Q: The target is a bacterial DUF1330 domain-containing protein.

Target sequence: MEENHQNINKEGLAVLSTFDESTPVFMLNYLNYKEQVSSTGKTGKETYKEYMKAAFPFFQKIEAEIIFKGKPMTTIIGPSEEKLWDEVLIVKYANKNEFFKLMQFKEYPRELRASALSDSRLICCKL

Starting minibinder: SIADRDTSVPELLAVLVPLLRNPSATPEELDDFERAVRRAYRRIAASPGAGTAEGQSELRELEMMLFLVKVIREGSYRL

Co-folded model of the target and the binder:
């Protein structure tokens, strides 16, 4: 069975937990939107906009910023037959603990985010 | 038992990381680990250095560890 694309990867969290506090963390979001969210009739893209609005107050409580948001348009190097993601979003966190603070807010709109997406990745990078 | 002594923040993290990678801990072992983390939190929060940058950094690490224990227990978790 394939894992749910939105479930936390425990090995990934183990790696992240070892980062020191001086290391900025870059979270690469790769997003595919549902055509329609059955519970509301809205598109996944519209629903993700609602999620971003609902998430904004929580992002204001941590040291994080969106440093890139864009639509993949075409593959310059690689197989042309691969499906492109609908959107790429990169969020910079001052350190790992700023990201973990975000994960700990009980009222964070997790289900709203999950409902918008047909597929996704969250990949942690550092410089 | 790790829960019965004052354990350093780096030592607690060294225990936690393998539990995330290979989650084979019994409920009792997870309970013992959580108690050790909470014991360290109380010690540091009550210390004269709690308000310093170093004390606050240690408290943040311990809060991260409490969250990660929850992730281990729940089997699956989503952002």
């Amino acid at each position: 069975m394939e894992e749910n694309h939105q479930n936390i990867n425990k090995e990934g969290l183990a790696v992240l937990s070892t980062f020191d506090e001086s290391t900025p963390v870059f979270m690469l979001n790769y997003l595919n939107y549902k055509e329609q969210v059955s519970s509301t009739g809205k598109t996944g893209k519209e629903t993700y906009k609602e999620y971003m609005k609902a998430a904004f107050p929580f992002f204001q409580k941590i040291e994080a910023e969106i440093i890139f948001k864009g639509k993949p348009m075409t593959t310059i190097i690689g197989p042309s037959e691969e499906k492109l993601w609908d959107e790429v979003l990169i969020v910079k966190y001052a350190n790992k603990n700023e990201f973990f603070k975000l994960m700990q807010f009980k009222e964070y709109p997790r289900e709203l985010r999950a409902s918008a997406l047909s597929d996704s990745r969250l990949i942690c990078c550092k410089l | 038992s790790i829960a019965d002594r004052d354990t350093s923040v780096p030592e607690l993290l060294a225990v936690l990381v393998p539990l995330l990678r290979n989650p084979s801990a019994t409920p009792e072992e997870l309970d013992d680990f959580e108690r050790a983390v909470r014991r360290a939190y109380r010690r540091i929060a009550a210390s004269p250095g709690a308000g310093t940058a170093e004390g606050q950094s240690e408290l943040r690490e311990l809060e991260m560890m409490l969250f990660l224990v929850k992730v281990i227990r729940e089997g699956s978790y989503r952002l």

A: All structures and binding outcomes here are computed predictions, not measurements.

Q: What comes of giving the binder tryptophan in place of Leu20, serine in place of Arg60 and tryptophan in place of Phe67?

A: Leu20 rests on target Ala14, Arg60 meets target Glu21 and Asn97, and Phe67 lies against target Phe100, Met103 and Gln104. The variant shows a large predicted loss, with no reliable placement on the target. Crowding or a missing salt bridge could be responsible.

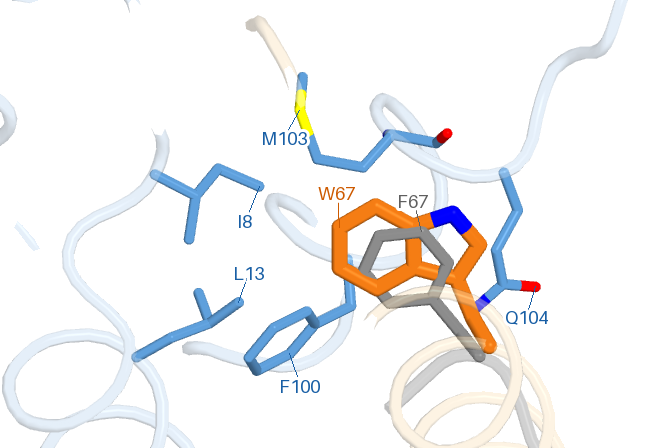
Tryptophan (orange) in place of binder Phe67 (gray), with target Phe100, Met103 and Gln104 in blue. These views use one predicted model apiece and draw its polar contacts as dashes; the description keeps to bonds found in a majority of the models.

Q: And tyrosine in place of Val17, with methionine in place of both Glu61 and Leu79?

A: Val17 grazes target Ala14, Ser17 and Thr18, Glu61 bonds with target Lys96 and Asn97, and Leu79 touches target Met103. This ranks far lower, and its binding position is uncertain. Removing the charge that pairs with target Lys96 may contribute.

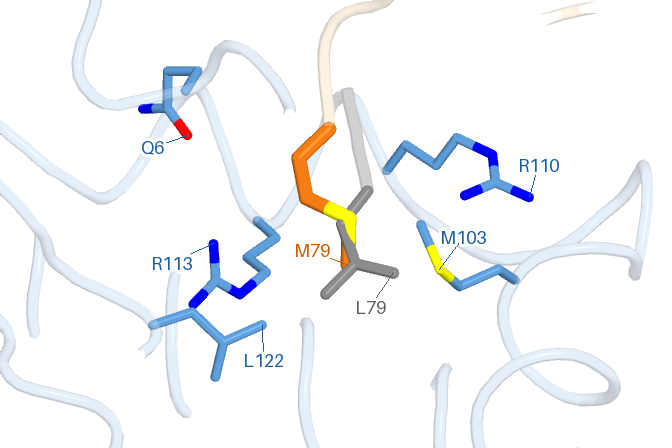
Methionine in place of binder Leu79, with target Met103, Arg110 and Arg113.

Q: What about valine in place of Leu30 and phenylalanine in place of Leu79?

A: Leu30, in helix 2, has no lasting target contact, while Leu79 ends the binder's tail against target Met103. The pair brings a predicted gain and enters the parent sequence. Phe79 reaches target Ile8 as well as Met103, and binder Leu13 settles on target Ser17. The ring plausibly covers more nonpolar surface, though Val30 may also matter indirectly.

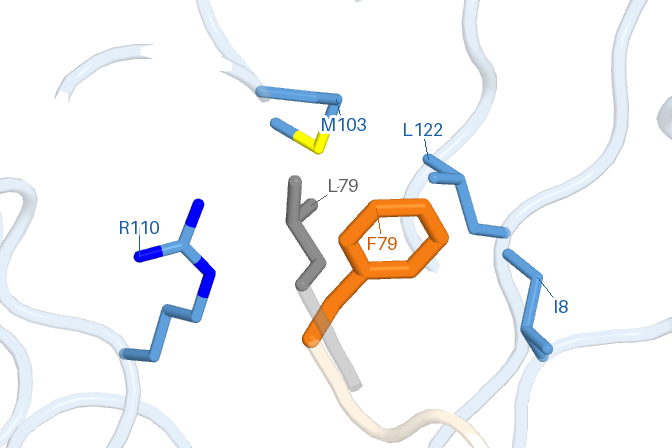
Phenylalanine in place of binder Leu79, with target Ile8 and Met103.

Q: How about lysine in place of Arg21, glutamine in place of Glu29 and proline in place of Ala53?

A: Only Arg21, in helix 1, engages the target, touching its Ala14 and forming a salt bridge with its Glu11. The mutations are predicted to be harmless but no improvement, so they are not kept. Lys21 touches both residues without the bridge, suggesting that bridge is dispensable.

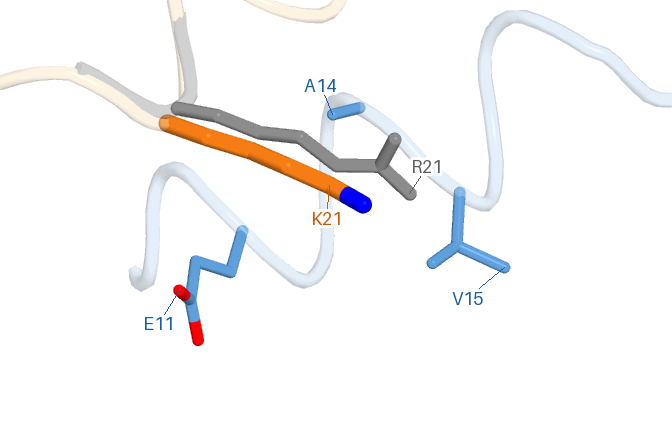
Lysine in place of binder Arg21, with target Glu11 and Ala14.

Q: And glutamate in place of Arg5, serine in place of Leu13 and phenylalanine in place of Arg21?

A: Arg5 is off the interface, binder Leu13 meets target Ser17, and Arg21 pairs with target Glu11. This variant ranks lower. Phe21 keeps the packing without the charge, Ser13 loses contact, and binder Leu68 leaves target Phe100. Thinner packing may be the cost.

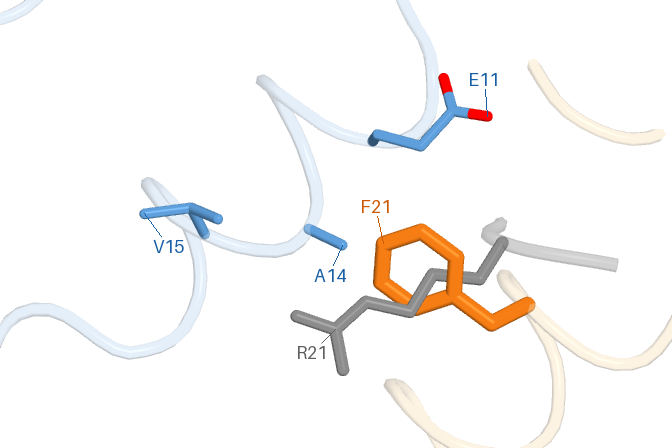
Phenylalanine in place of binder Arg21, with target Glu11 and Ala14.

Q: What happens with lysine in place of Arg21 and proline in place of Glu63?

A: Arg21 sits on target Glu11 and Ala14, while Glu63 only brushes target Gln104. Together the mutations are expected to hurt. Lys21 drops the salt bridge, and Pro63 adds no contact. In this setting, proline may strain helix 3 without compensation.

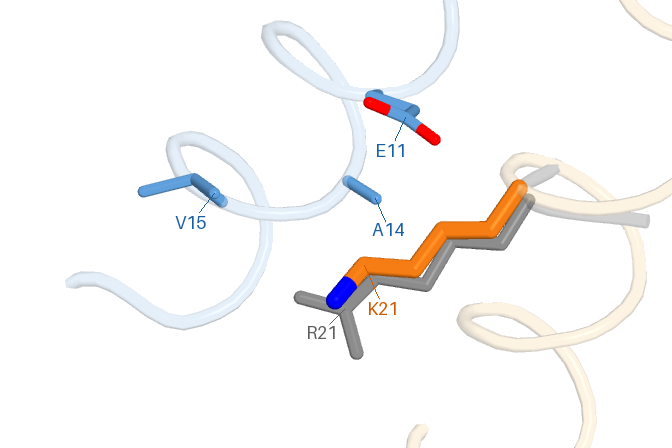
Lysine in place of binder Arg21, with target Glu11, Ala14 and Val15.

Q: And methionine in place of Arg21, asparagine in place of Ser57 and tyrosine in place of Phe67?

A: Arg21 pairs with target Glu11, Ser57 hydrogen-bonds to target Glu21, and Phe67 covers target Phe100, Met103 and Gln104. The result is a predicted loss. All three keep their neighbors, but the salt bridge and hydrogen bond disappear. Those changes, or a hydroxyl on a largely nonpolar patch, could explain it.

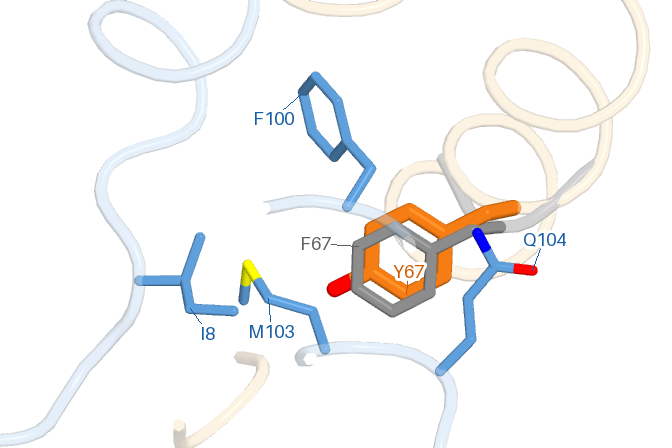
Tyrosine in place of binder Phe67, with target Phe100, Met103 and Gln104.

Q: What of threonine in place of Glu61 and leucine in place of Tyr77?

A: Glu61 bonds with target Lys96 and Asn97, and Tyr77 holds target Ile8 through packing and a backbone hydrogen bond. This is predicted to be harmful. Leu77 preserves both contacts, and Thr61 hydrogen-bonds to target Glu21 and Asn97. However, binder Phe79 leaves target Ile8, and the salt bridges from binder positions 61 and 60 vanish, which may outweigh the new bond.

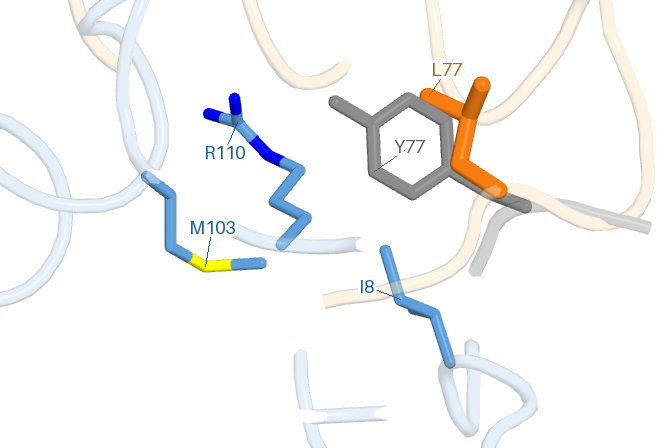
Leucine in place of binder Tyr77, with target Ile8 and Arg110.

Q: And arginine in place of Ser57, with aspartate in place of both Val71 and Phe79?

A: Ser57 bonds to target Glu21, Val71 touches target Lys10 and Leu13, and Phe79 spans target Ile8 and Met103. A large predicted loss follows, without a dependable binding geometry. Putting acids against nonpolar side chains is a likely cause, since charges resist losing their surrounding water.

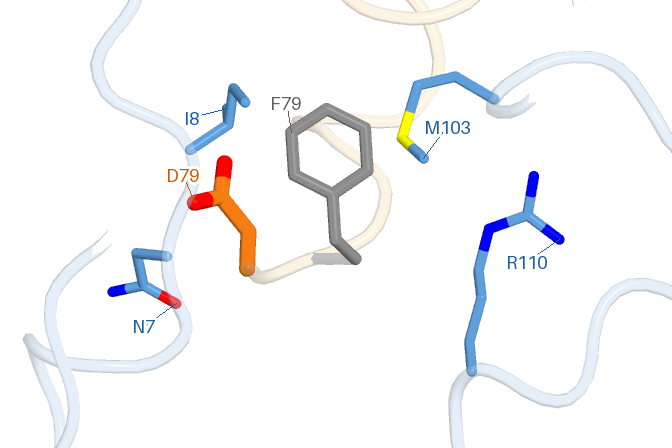
Aspartate in place of binder Phe79, overlaid on the parent's pose, with target Ile8 and Met103.

Q: How do glutamine in place of Leu13, leucine in place of Glu61 and asparagine in place of Phe67 fare?

A: Binder Leu13 touches target Ser17, Glu61 pairs with target Lys96, and Phe67 covers the patch around target Phe100. The variant ranks far lower and cannot be placed reliably. Giving up both a ring and a charge pair probably removes too much support.

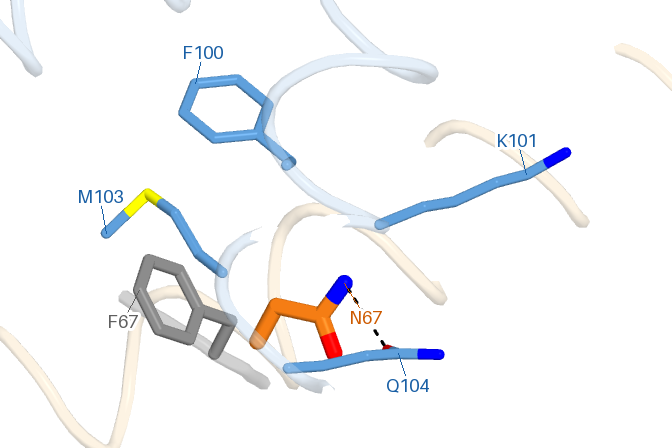
Asparagine in place of binder Phe67, with target Phe100, Met103 and Gln104.

Q: What about alanine in place of Val17, glutamine in place of Arg60 and phenylalanine in place of Leu68?

A: Val17 skims the surface around target Ala14, Arg60 pairs with target Glu21, and Leu68 contacts target Leu13 and Phe100. These are expected to hurt badly. Gln60 shifts to target Asn97 and Lys101, and Phe68 picks up target Ser17 as binder Leu13 loses it. Target Glu21, without its salt bridge, now lies near binder Glu61, suggesting repulsion between the acids.

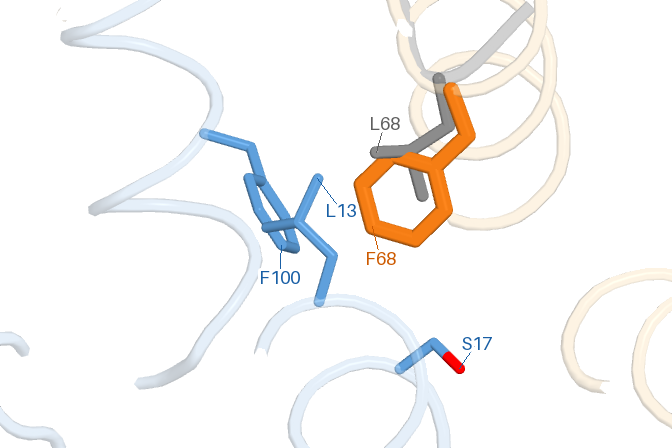
Phenylalanine in place of binder Leu68, with target Leu13, Ser17 and Phe100.

Q: And phenylalanine in place of Arg21, asparagine in place of Arg60 and tyrosine in place of Met64?

A: The arginines pair with target Glu11 and Glu21, and Met64 nestles among target Ser17, Lys96 and Phe100. The predicted loss is large, with no trustworthy arrangement of the complex. Lost charges and a rigid ring at position 64 are both suspects.

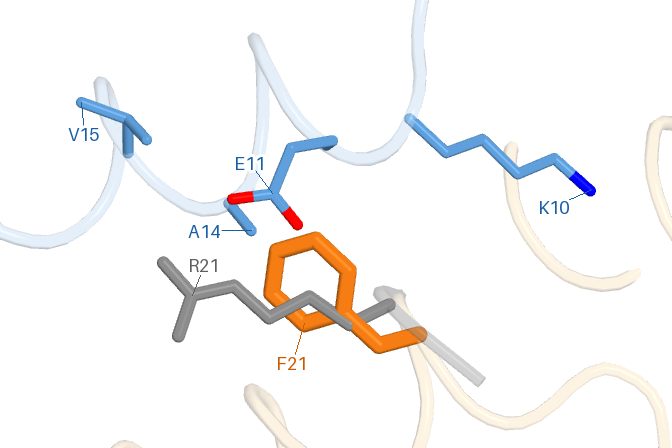
Phenylalanine in place of binder Arg21, overlaid on the parent's pose, with target Glu11 and Ala14.

Q: What follows from glutamate in place of Arg21, asparagine in place of Glu63 and glutamine in place of Phe79?

A: Arg21 pairs with target Glu11, Glu63 grazes target Gln104, and Phe79 covers target Ile8 and Met103. This ranks lower. The salt bridge goes, Asn63 makes no lasting contact, Gln79 makes only glancing ones, and binder Val71 leaves target Leu13. A looser tail may be part of the reason.

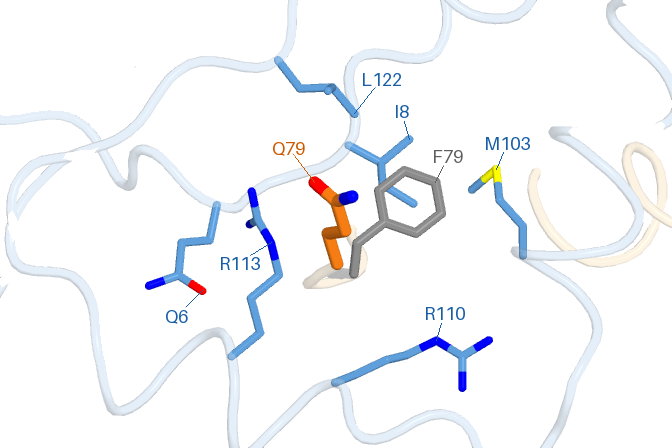
Glutamine in place of binder Phe79, with target Ile8, Met103 and Arg110.

Q: And alanine in place of Pro27, leucine in place of Phe33 and alanine in place of Leu62?

A: None of these consistently touches the target. The set is predicted to be helpful and joins the parent sequence. The new residues also stay off the interface, but binder Val17, Leu20 and Arg60 gain packing against target Ala14, Lys10 and Asn97 respectively, while binder Leu13 eases off target Ser17. The helices may settle differently, though direct contacts cannot explain the gain.

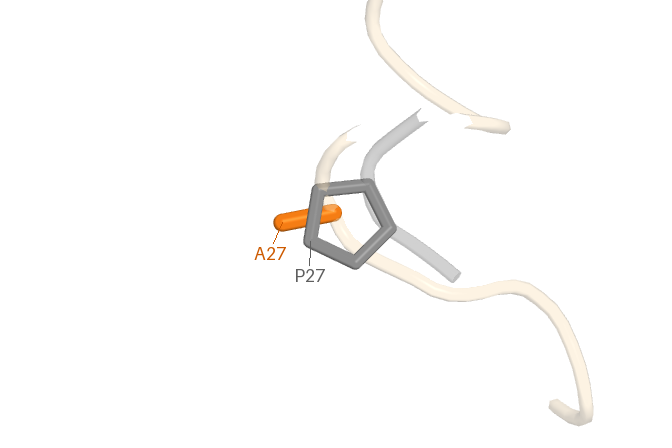
Alanine in place of binder Pro27, with no target residue near enough to draw.

Q: How about tryptophan in place of Met64 and aspartate in place of Glu74?

A: Met64 sits among target Ser17, Lys96 and Phe100, and Glu74 has a backbone hydrogen bond with target Lys10. The variant ranks far lower. Trp64 keeps those neighbors and bonds to target Asn97, while binder Ile72 takes over the bond to target Lys10. But binder Arg60 loses target Glu21 and Asn97, and Val17 loosens from target Ala14, so the bulky ring may displace other contacts.

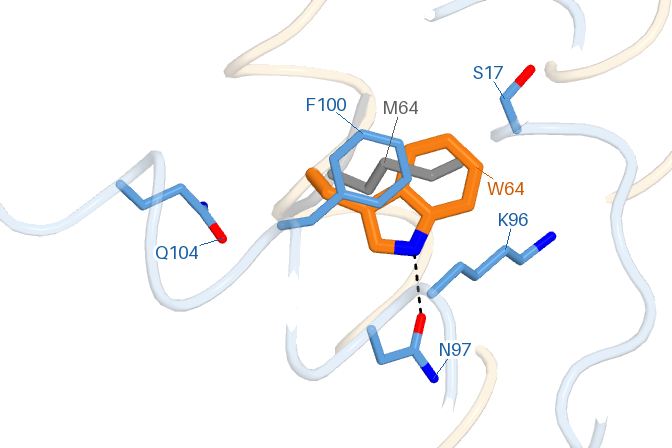
Tryptophan in place of binder Met64, with target Ser17, Lys96, Asn97 and Phe100.

Q: And methionine in place of Leu13, isoleucine in place of Met64 and leucine in place of Phe79?

A: Binder Leu13 grazes target Ser17, Met64 presses against it, and Phe79 now engages target Gln6, Ile8, Met103, Tyr108 and Arg110. This is predicted to be very harmful. Met13 remains peripheral, Ile64 loses target Ser17, and Leu79 meets only target Met103 and Arg113. Shorter reach at positions 64 and 79 is a plausible cause.

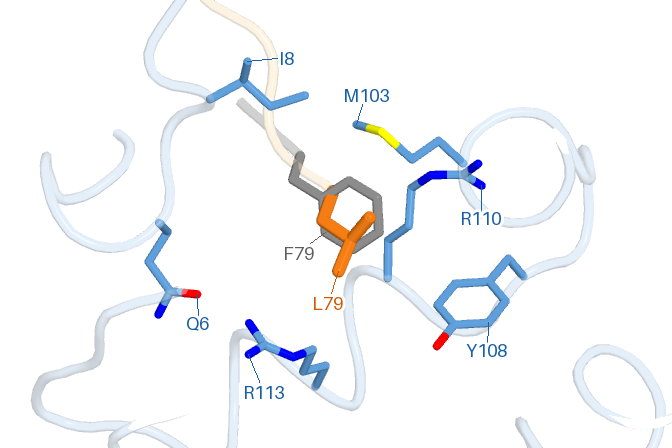
Leucine in place of binder Phe79, with target Ile8, Met103, Tyr108 and Arg113.

Q: What about lysine in place of Arg21, proline in place of Glu63 and glutamate in place of Lys70?

A: Arg21 meets target Glu11 and Ala14, Glu63 brushes target Gln104, and Lys70 has no lasting target partner. The outcome is a predicted gain, and all three are kept. Lys21 retains only target Ala14, Pro63 rests on target Phe100 and Lys101, and binder Phe67 adds target Ile8 and Leu13. Glu70 hydrogen-bonds to target Gln104 and forms a salt bridge with target Lys106. That pairing may help, since the other two mutations ranked lower without it, but the parent sequence also differed then.

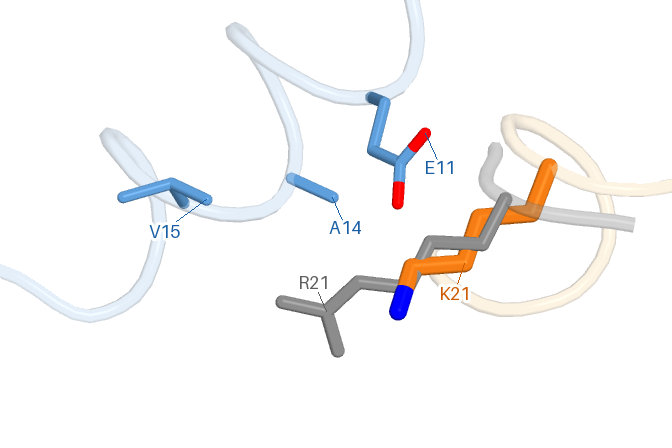
Lysine in place of binder Arg21, with target Glu11 and Ala14.

Q: Which design ranks highest overall?

A: That last variant, far above the start. It carries Lys21, Ala27, Val30, Leu33, Ala62, Pro63, Glu70 and Phe79.

Its sequence: SIADRDTSVPELLAVLVPLLKNPSATAEEVDDLERAVRRAYRRIAASPGAGTAEGQSELREAPMMLFLVEVIREGSYRF

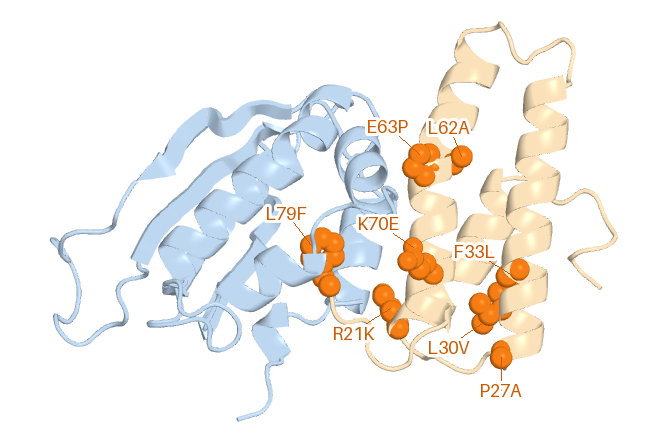
The final complex, with the target pale blue, the binder pale orange and side chains differing from the start as orange spheres.

Q: What does this target want from a binder?

A: The predictions favor a nonpolar face on binder helix 3, with flexible Met64, aromatic Phe67 and aliphatic Leu68 and Val71 covering the area around target Leu13 and Phe100. Around it, they favor polar partners: binder Ser57 and Arg60 for target Glu21, Glu61 for target Lys96, and Glu70 for target Lys106. In the tail, aromatic Tyr77 and Phe79 add packing and backbone hydrogen bonds to target Ile8 and Gln6.

Because the mutations come in groups, individual preferences remain inferences. Still, the predictions argue against rings or branching at binder position 64, polar replacements at 67, 71 and 79, and removing the charges at 60 and 61.